A phenylalanine in a loop, joining aromatic and aliphatic side chains from nearby strands, marks the site studied here on the toxin component of a putative toxin-antitoxin system. The binder is a helical minibinder of 74 residues. All structures are predicted, and every verdict on binding is computed from them rather than measured.

Target sequence: MIELNTEKTRKKIRTIIAHYERMTGSRDPIRIAKFAGIGVVICQLGELSGFYKLIKRKKWIFINEDLMDSDMFRVVVAHELGHAFLHRTKECAFIKNHTLLLNSWVEREANMFAAELLIPDCNQYQVVYPKELLDIKNKF

Starting binder sequence: SMSFEEKKRKEKELKKELDAVLERMENGDQSTEALAELFGAGVRVLQEDKKIMDPEDYEERKRKIHEKMDRVLA

The two are predicted to dock like this:
């Protein structure tokens, strides 16, 4: 069942997040990436928010520099970090239009990771989060 | 909004940037800065190509660019 597979993925995500929060003292996706040996590159990507790529056995996250001063920066980093932990496969849509709007199961799982990492379980989210992430978080 | 001719000029400039970083990487530059330039120019070239090319021509161009990028990242 689709709902059963979603719960399995959510439990895996929570286990990963708990591990890195314990090891780093933080839920900040940049600090987790640094601890996990994941490279973070900020550069001009035009219309693309970011992407994940495995290059010579090293995991890399590329983030559009246009996001640096927006609430979306942490969201996109967390989304790509989800790919780094959950989708080690060679290509995660190197060219895609909107990170949060893709319907593939791979993109949905990355959004689940970002939602679980960034959005508190309680009613304390004073930071603006995309509706797509809030809907995912509240559903679980 | 940009005219078709302005889009073509932008694409040509980005293609020069992409070709320049591809050459540097073929000559041994493996720095994080080169990676940033490679993917930055590569992504933007493909975005501009998509605006000005027929879908079949775009897919062929995309495949060729990915091949060049994969070669320097091997």
């Amino acid at each position: 069942m689709i709902e059963l597979n979603t719960e399995k993925t959510r439990k895996k995500i929570r286990t990963i997040i708990a591990h890195y929060e314990r090891m780093t003292g933080s839920r900040d996706p940049i600090r987790i990436a640094k601890f996990a040996g994941i490279g973070v590159v900020i550069c001009q990507l035009g219309e693309l928010s970011g992407f994940y790529k495995l290059i010579k056995r090293k995991k890399w996250i590329f983030i559009n520099e246009d996001l640096m001063d927006s609430d979306m920066f942490r969201v996109v980093v967390a989304h790509e970090l989800g790919h780094a932990f959950l989708h080690r496969t060679k290509e995660c849509a190197f060219i895609k239009n909107h990170t949060l709007l893709l319907n593939s199961w791979v993109e949905r799982e990355a959004n689940m990771f970002a939602a679980e990492l960034l959005i508190p379980d309680c009613n304390q989210y004073q930071v603006v989060y995309p509706k797509e992430l809030l809907d995912i978080k509240n559903k679980f | 909004s940009m005219s078709f001719e302005e889009k073509k000029r932008k694409e040509k400039e980005l293609k020069k940037e992409l070709d320049a970083v591809l050459e540097r990487m073929e000559n041994g530059d493996q720095s994080t800065e080169a990676l940033a330039e490679l993917f930055g120019a590569g992504v933007r070239v493909l975005q501009e190509d998509k605006k000005i090319m027929d879908p079949e021509d775009y897919e062929e161009r995309k495949r060729k660019i990915h091949e060049k990028m994969d070669r320097v990242l091997a």

At the start, binder helix 2 sets L35 against target W60, and F39 among target F51, K53, I55, F62 and the loop phenylalanine, F94. Binder V43 meets target L45, L48 and F94, and binder L46 meets target I95. Binder R44, Q47 and K51 follow the target loop from Q44 to E47. From helix 3, binder M69 and L73 reach target F94 and I55, respectively. Each round makes replacements in the working design, the best binder so far, and is compared with it.

Round 1 combines Q30P, L35A and G40R, and the variant ranks far worse. The model cannot place it reliably on the target. Alanine removes most of the side chain that met target W60, while arginine adds bulk where glycine skimmed target C43, Q44 and L45. Either could be responsible, as could the proline in a binder loop.

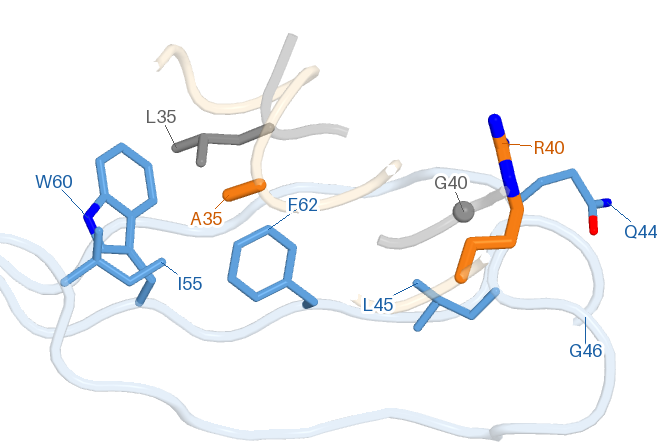
G40R and L35A beside target Q44, L45, G46, I55, W60 and F62, with old side chains gray, new ones orange and target residues blue. The close-ups each come from a single predicted structure, whose polar contacts are dashed; the description keeps to bonds found in a majority of the models.

With A36M, G40L and L46T, round 2 is much less likely to bind, by the model. No dependable pose emerges. Binder A36 lay just at the edge of target V41 and C43, so enlarging both it and G40 may hold helix 2 away from the surface. Threonine also offers target I95 less hydrocarbon than leucine does.

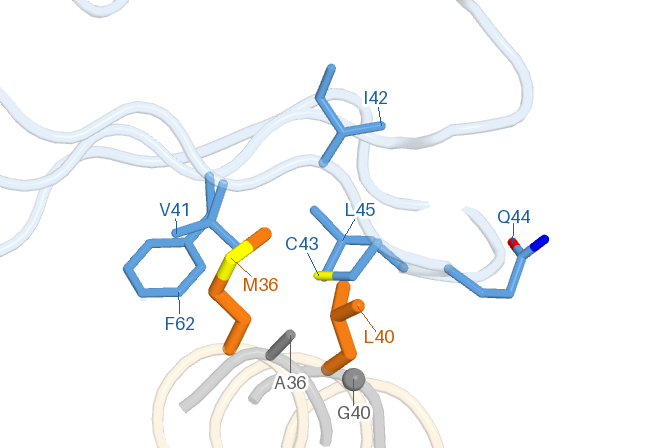
A36M and G40L, laid onto the earlier pose, near target V41, C43, Q44 and L45.

Round 3 pairs A36T with Q47W and ranks far worse, with no settled placement. Binder Q47 hydrogen-bonded to the backbone of target L45 and E47, an arrangement that a bulky indole is unlikely to copy. The branched threonine may also crowd target V41 and C43.

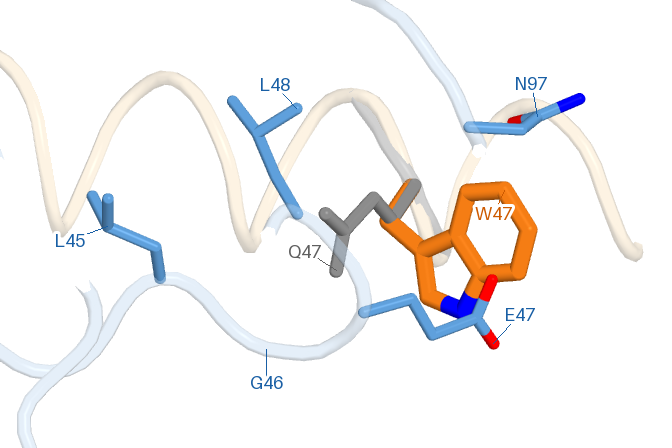
Q47W, overlaid on the earlier pose, beside target L45, G46, E47 and L48.

M69F and A74Q make up round 4, which ranks worse. Phenylalanine rests on target F94 as methionine did, and the binder's last residue gains a backbone hydrogen bond to target K56. These contacts do not explain the decline.

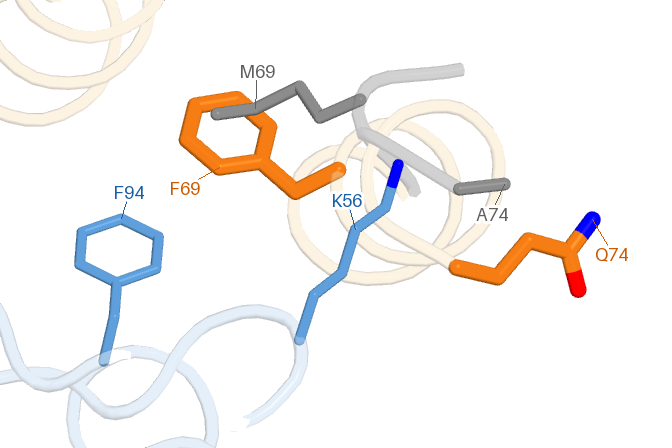
M69F and A74Q with target F94 and K56.

In round 5, F39I and E48M leave the ranking about level. Isoleucine keeps target F51, F62 and F94 but no longer reaches K53 or I55, and binder position 48 has no lasting contact in either form. An aromatic ring therefore seems dispensable at position 39. The variant is not adopted.

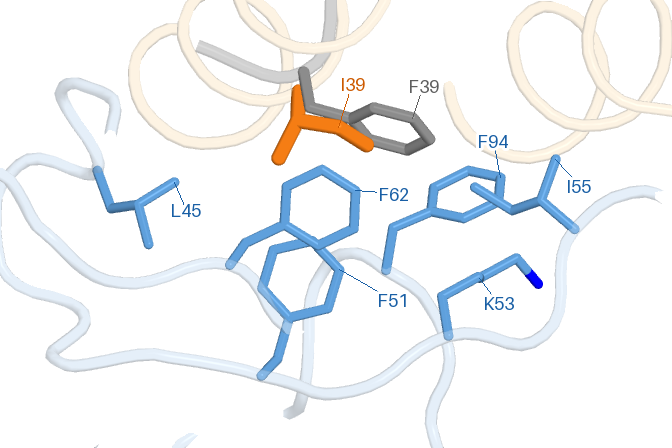
F39I among target F51, K53, I55, F62 and F94.

Round 6 introduces L35Q, L46I and L73Y, and the model finds binding much less likely. The binder's leucines lay against target W60, I95 and I55, respectively, and the variant has no trustworthy pose. A polar amide, an earlier branch and a large phenol could each disturb that hydrophobic fit, but their effects cannot be separated.

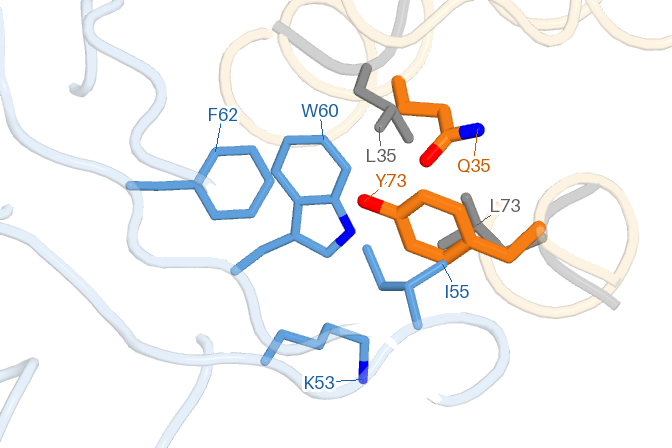
L35Q and L73Y, placed on the earlier pose, with target K53, I55, W60 and F62.

Round 7 joins F39I to H66L and ranks better. Binder I39 now meets only target F51 and F62. Binder H66 grazed target I95, whereas leucine has no consistent contact, so the gain is not evident at the interface. Since F39I was part of a level result in round 5, H66L is the likelier contributor, perhaps through packing within the binder, although E48M clouds that comparison. Both replacements enter the working design.

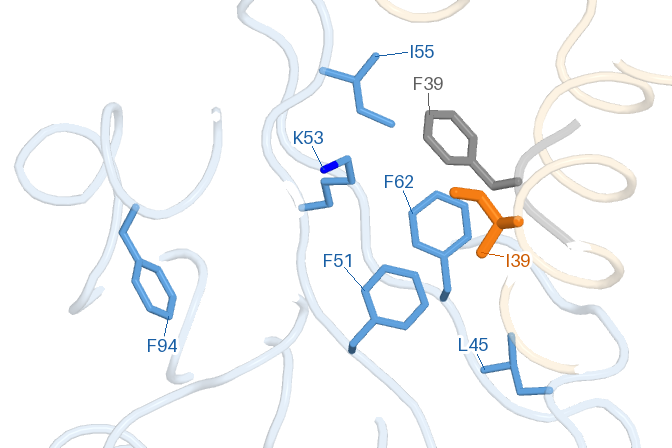
F39I facing target L45, F51, K53, I55, F62 and F94.

K16R and G40S, in round 8, give a design that is more likely to bind, by the model. Where glycine only brushed the target, serine fits against target C43 and hydrogen-bonds to the backbone of target Q44. A small polar side chain plausibly fills this narrow gap without forcing it open. Binder position 16, on helix 1, stays out of the interface, which points to G40S without isolating it. Both replacements are carried forward.

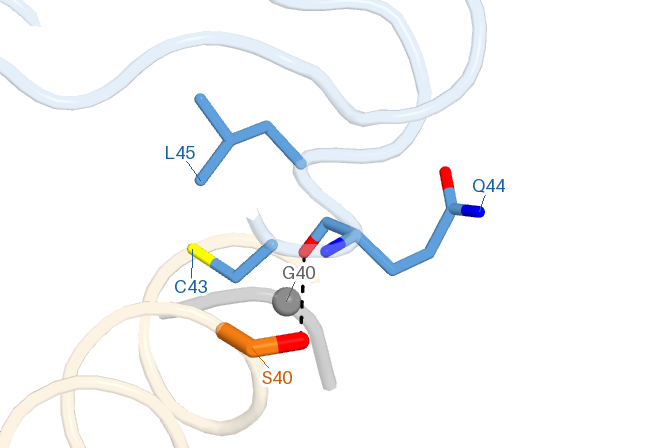
G40S next to target C43, Q44 and L45.

Round 9 tests A36G, D49A and A74Q, and the result ranks worse. Binder position 36 still skims target V41 and C43, position 74 still skims target K56, and position 49 remains unengaged. Elsewhere, binder L35 loses its packing with target I55, and binder Q47 with target G46. Glycine may loosen helix 2, though A74Q also appeared in the decline of round 4.

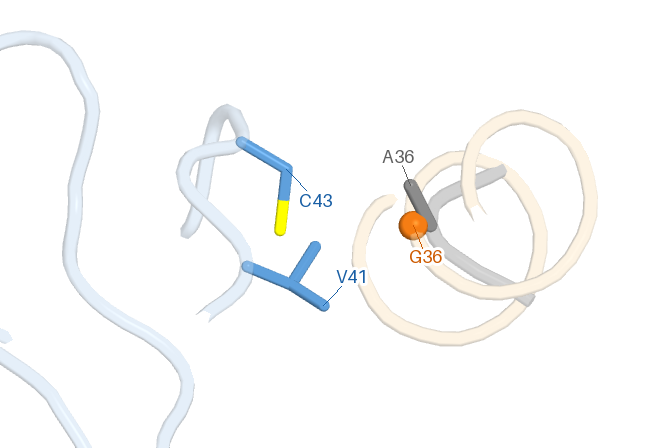
A36G opposite target V41 and C43.

For round 10 the replacements are I39F, R44Y and A74G, and the ranking is far worse. Phenylalanine regains target K53 and I55. Tyrosine lies against target Q44 and G46 and hydrogen-bonds to both, where arginine made only glancing contact, while the terminal glycine changes little. Binder A36 gains packing with target C43, but binder T32, L35 and S40 lose theirs with target W60, I55 and C43, respectively. The aromatic rings may win local contacts at the expense of how the whole helix sits.

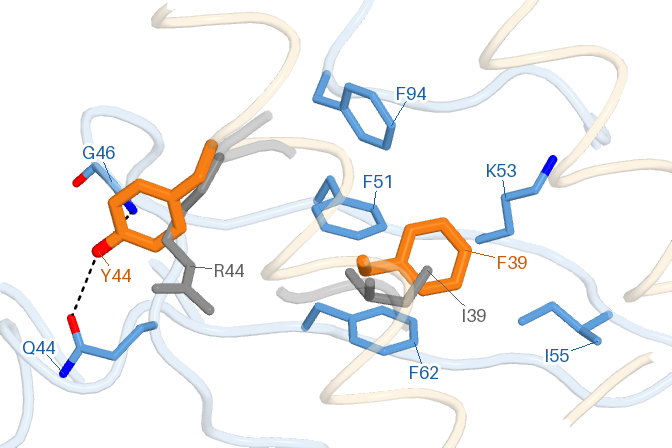
I39F and R44Y with target Q44, G46, F51, K53, I55 and F62.

Round 11, with L35Y, S40A and L73N, is far less likely to bind, by the model, and its pose is unresolved. Binder L35 nestled among target I55, W60 and F62, where tyrosine may be too large. Alanine removes the hydroxyl beside target Q44, and asparagine offers a polar group to target I55.

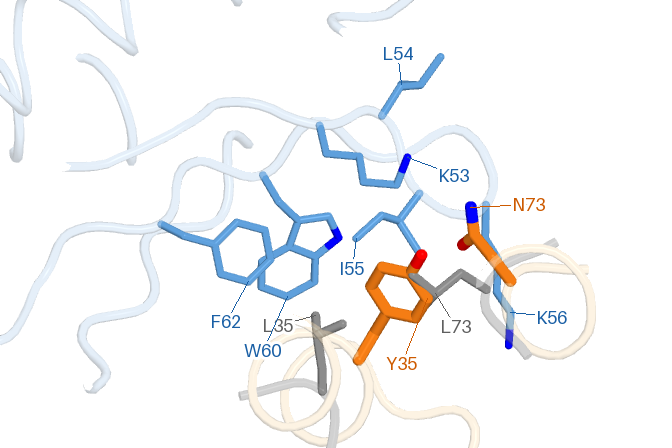
L73N and L35Y, superposed on the earlier pose, near target K53, I55, K56, W60 and F62.

L35K and V43L follow in round 12 and rank far worse, leaving no credible complex. Lysine would bring a charge to the hydrophobic patch around target W60. Binder V43 fitted against target L45 and L48, and the longer leucine may overfill that space.

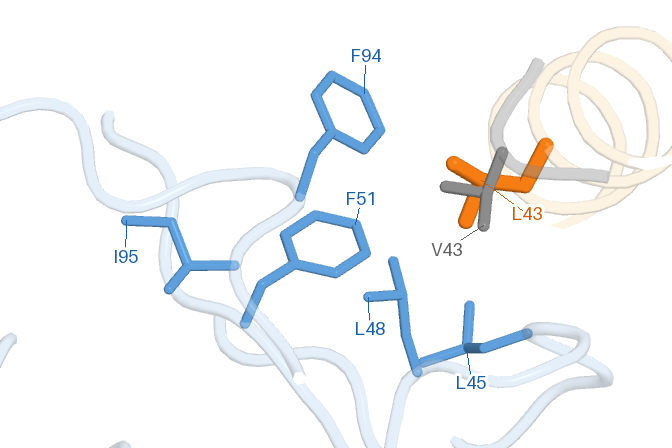
V43L amid target L45, L48, F51, F94 and I95.

Round 13 applies L35Y, A36M and D70E, and predicted binding becomes much less likely. The model settles on no clear arrangement. Binder positions 35 and 36 both grow beside the target's strands, repeating replacements from rounds 11 and 2, so crowding is a reasonable inference. Binder D70 also formed a salt bridge with target K53, which a longer acid may not preserve.

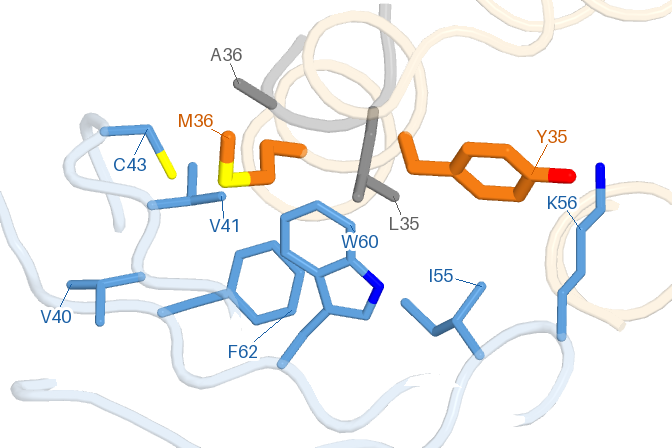
L35Y and A36M, laid onto the earlier pose, against target V41, C43, I55, W60 and F62.

The round 14 variant carries L46Y, D70E and V72L and ranks far worse. Tyrosine still meets target I95, and binder position 72 remains at the fringe of target K56. The clearest change is that binder E70 loses the salt bridge to target K53, suggesting that length matters as well as charge. A cost from the larger tyrosine cannot be excluded.

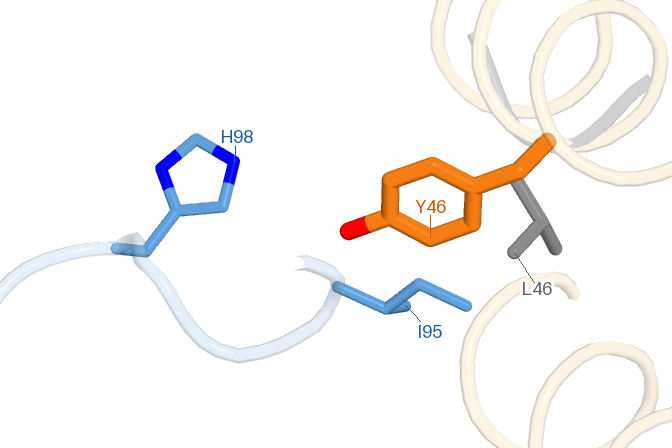
L46Y beside target I95 and H98.

In round 15, R44A and L73Q make the design much less likely to bind, by the model. Alanine gives up light contact with target Q44, L45 and G46, while glutamine stays on target I55, a poor chemical match for an amide. The binder shifts: its S40 packs against target Q44 instead of C43, and its K51 loses a salt bridge to target E47. Either original residue may have helped hold the orientation.

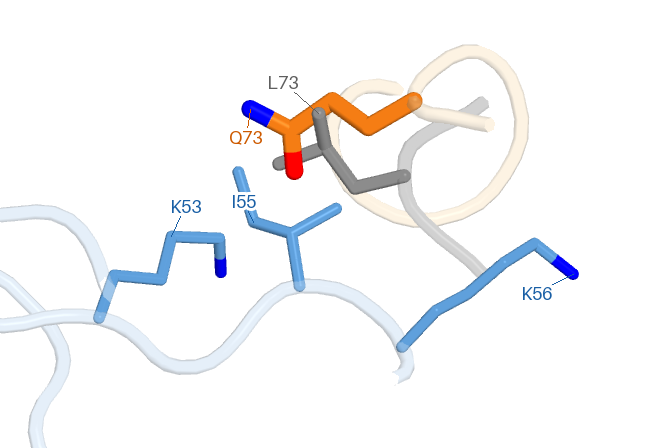
L73Q near target K53, I55 and K56.

Round 16 brings S40A and Q47N, and it ranks far worse, without a reliable pose. Both binder positions hydrogen-bonded to the backbone of the target loop. Alanine has no hydroxyl, and asparagine keeps the amide but is one carbon shorter than glutamine, so the pair probably undoes those anchors.

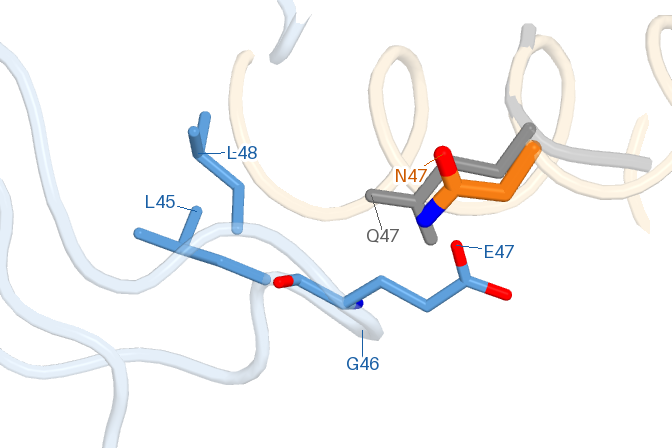
Q47N, overlaid on the earlier pose, along target L45, G46, E47 and L48.

With R9A and A41L, round 17 ranks essentially unchanged. Neither binder position engages the target steadily before or after, which fits the result. The working design stays as it is.

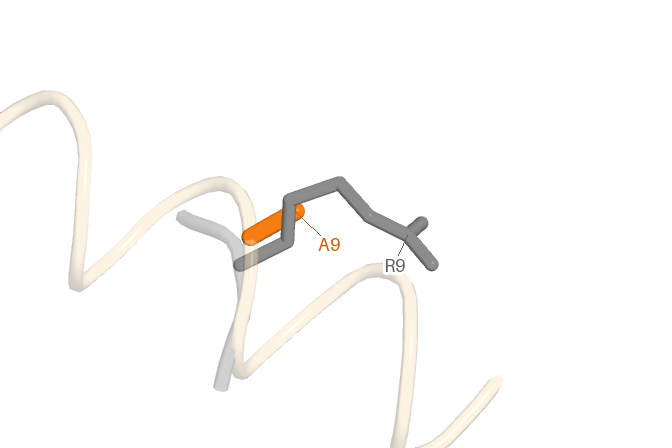
R9A, with no target residue near enough to draw.

Round 18 combines R9A, L22V and Q30E, and the model rates it more likely to bind. Binder positions 9 and 22 remain outside the interface on helix 1, and loop position 30 loses its faint contact with target K56. Direct contacts do not account for the gain, although glutamate might attract that lysine from a distance. All three replacements are kept.

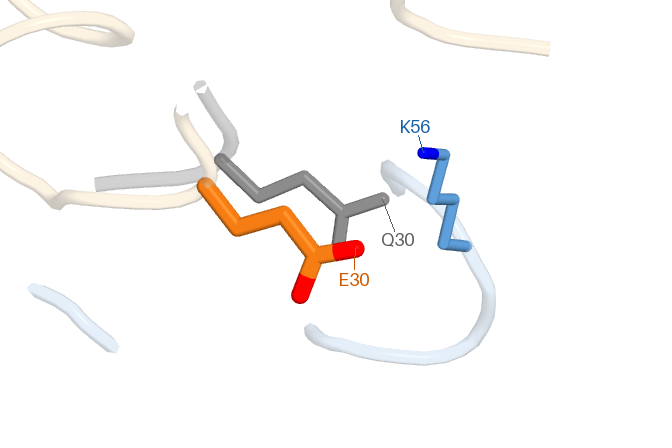
Q30E with target K56.

The round 18 design is the best overall. It carries R9A, K16R, L22V, Q30E, F39I, G40S and H66L, ranks far better than the start, and has a confidently predicted interface. In this complex, binder I39, V43, L66 and M69 all gather around target F94, suggesting a role for L66 that was not visible in round 7.

Final binder sequence: SMSFEEKKAKEKELKRELDAVVERMENGDESTEALAELISAGVRVLQEDKKIMDPEDYEERKRKILEKMDRVLA

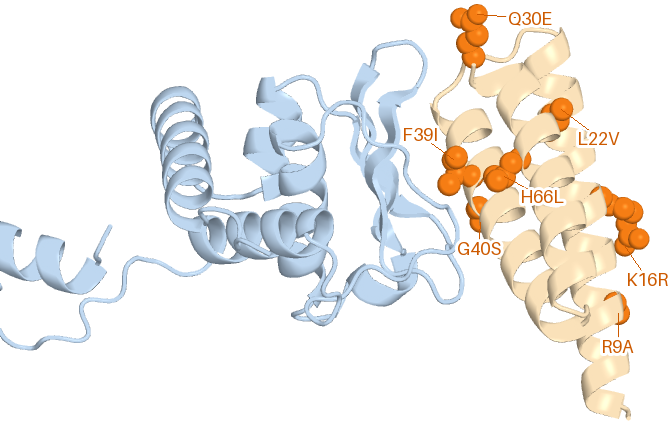
The whole final complex, with the target pale blue, the binder pale orange and side chains that differ from the start as orange spheres.

For this target, the predictions favor a helix that lays moderately sized aliphatic side chains across the hydrophobic surface. Binder L35 covers target I55, W60 and F62, with binder T32 also on the tryptophan. Binder I39 meets target F51, F62 and F94, binder V43 meets target L45 and L48, and binder L46 meets target I95. Helix 3 adds L66 and M69 on target F94, and L73 on target I55. Along the target loop from Q44 to E47, the favored groups are polar and of particular length: serine at binder position 40 and glutamine at 47 for hydrogen bonds to the backbone, and lysine at 51 for a salt bridge. Binder A36, R44 and D70 also appear worth keeping.

The predictions disfavor bulk at binder positions 36 and 40, polar or charged residues at 35 and 73, and changes of length at 47 and 70. Because the replacements come in groups, these preferences are inferred rather than isolated. Larger aromatic side chains at the interface bring no predicted benefit in the variants tried, even when they add contacts, so the model favors a close fit with the polar anchors intact.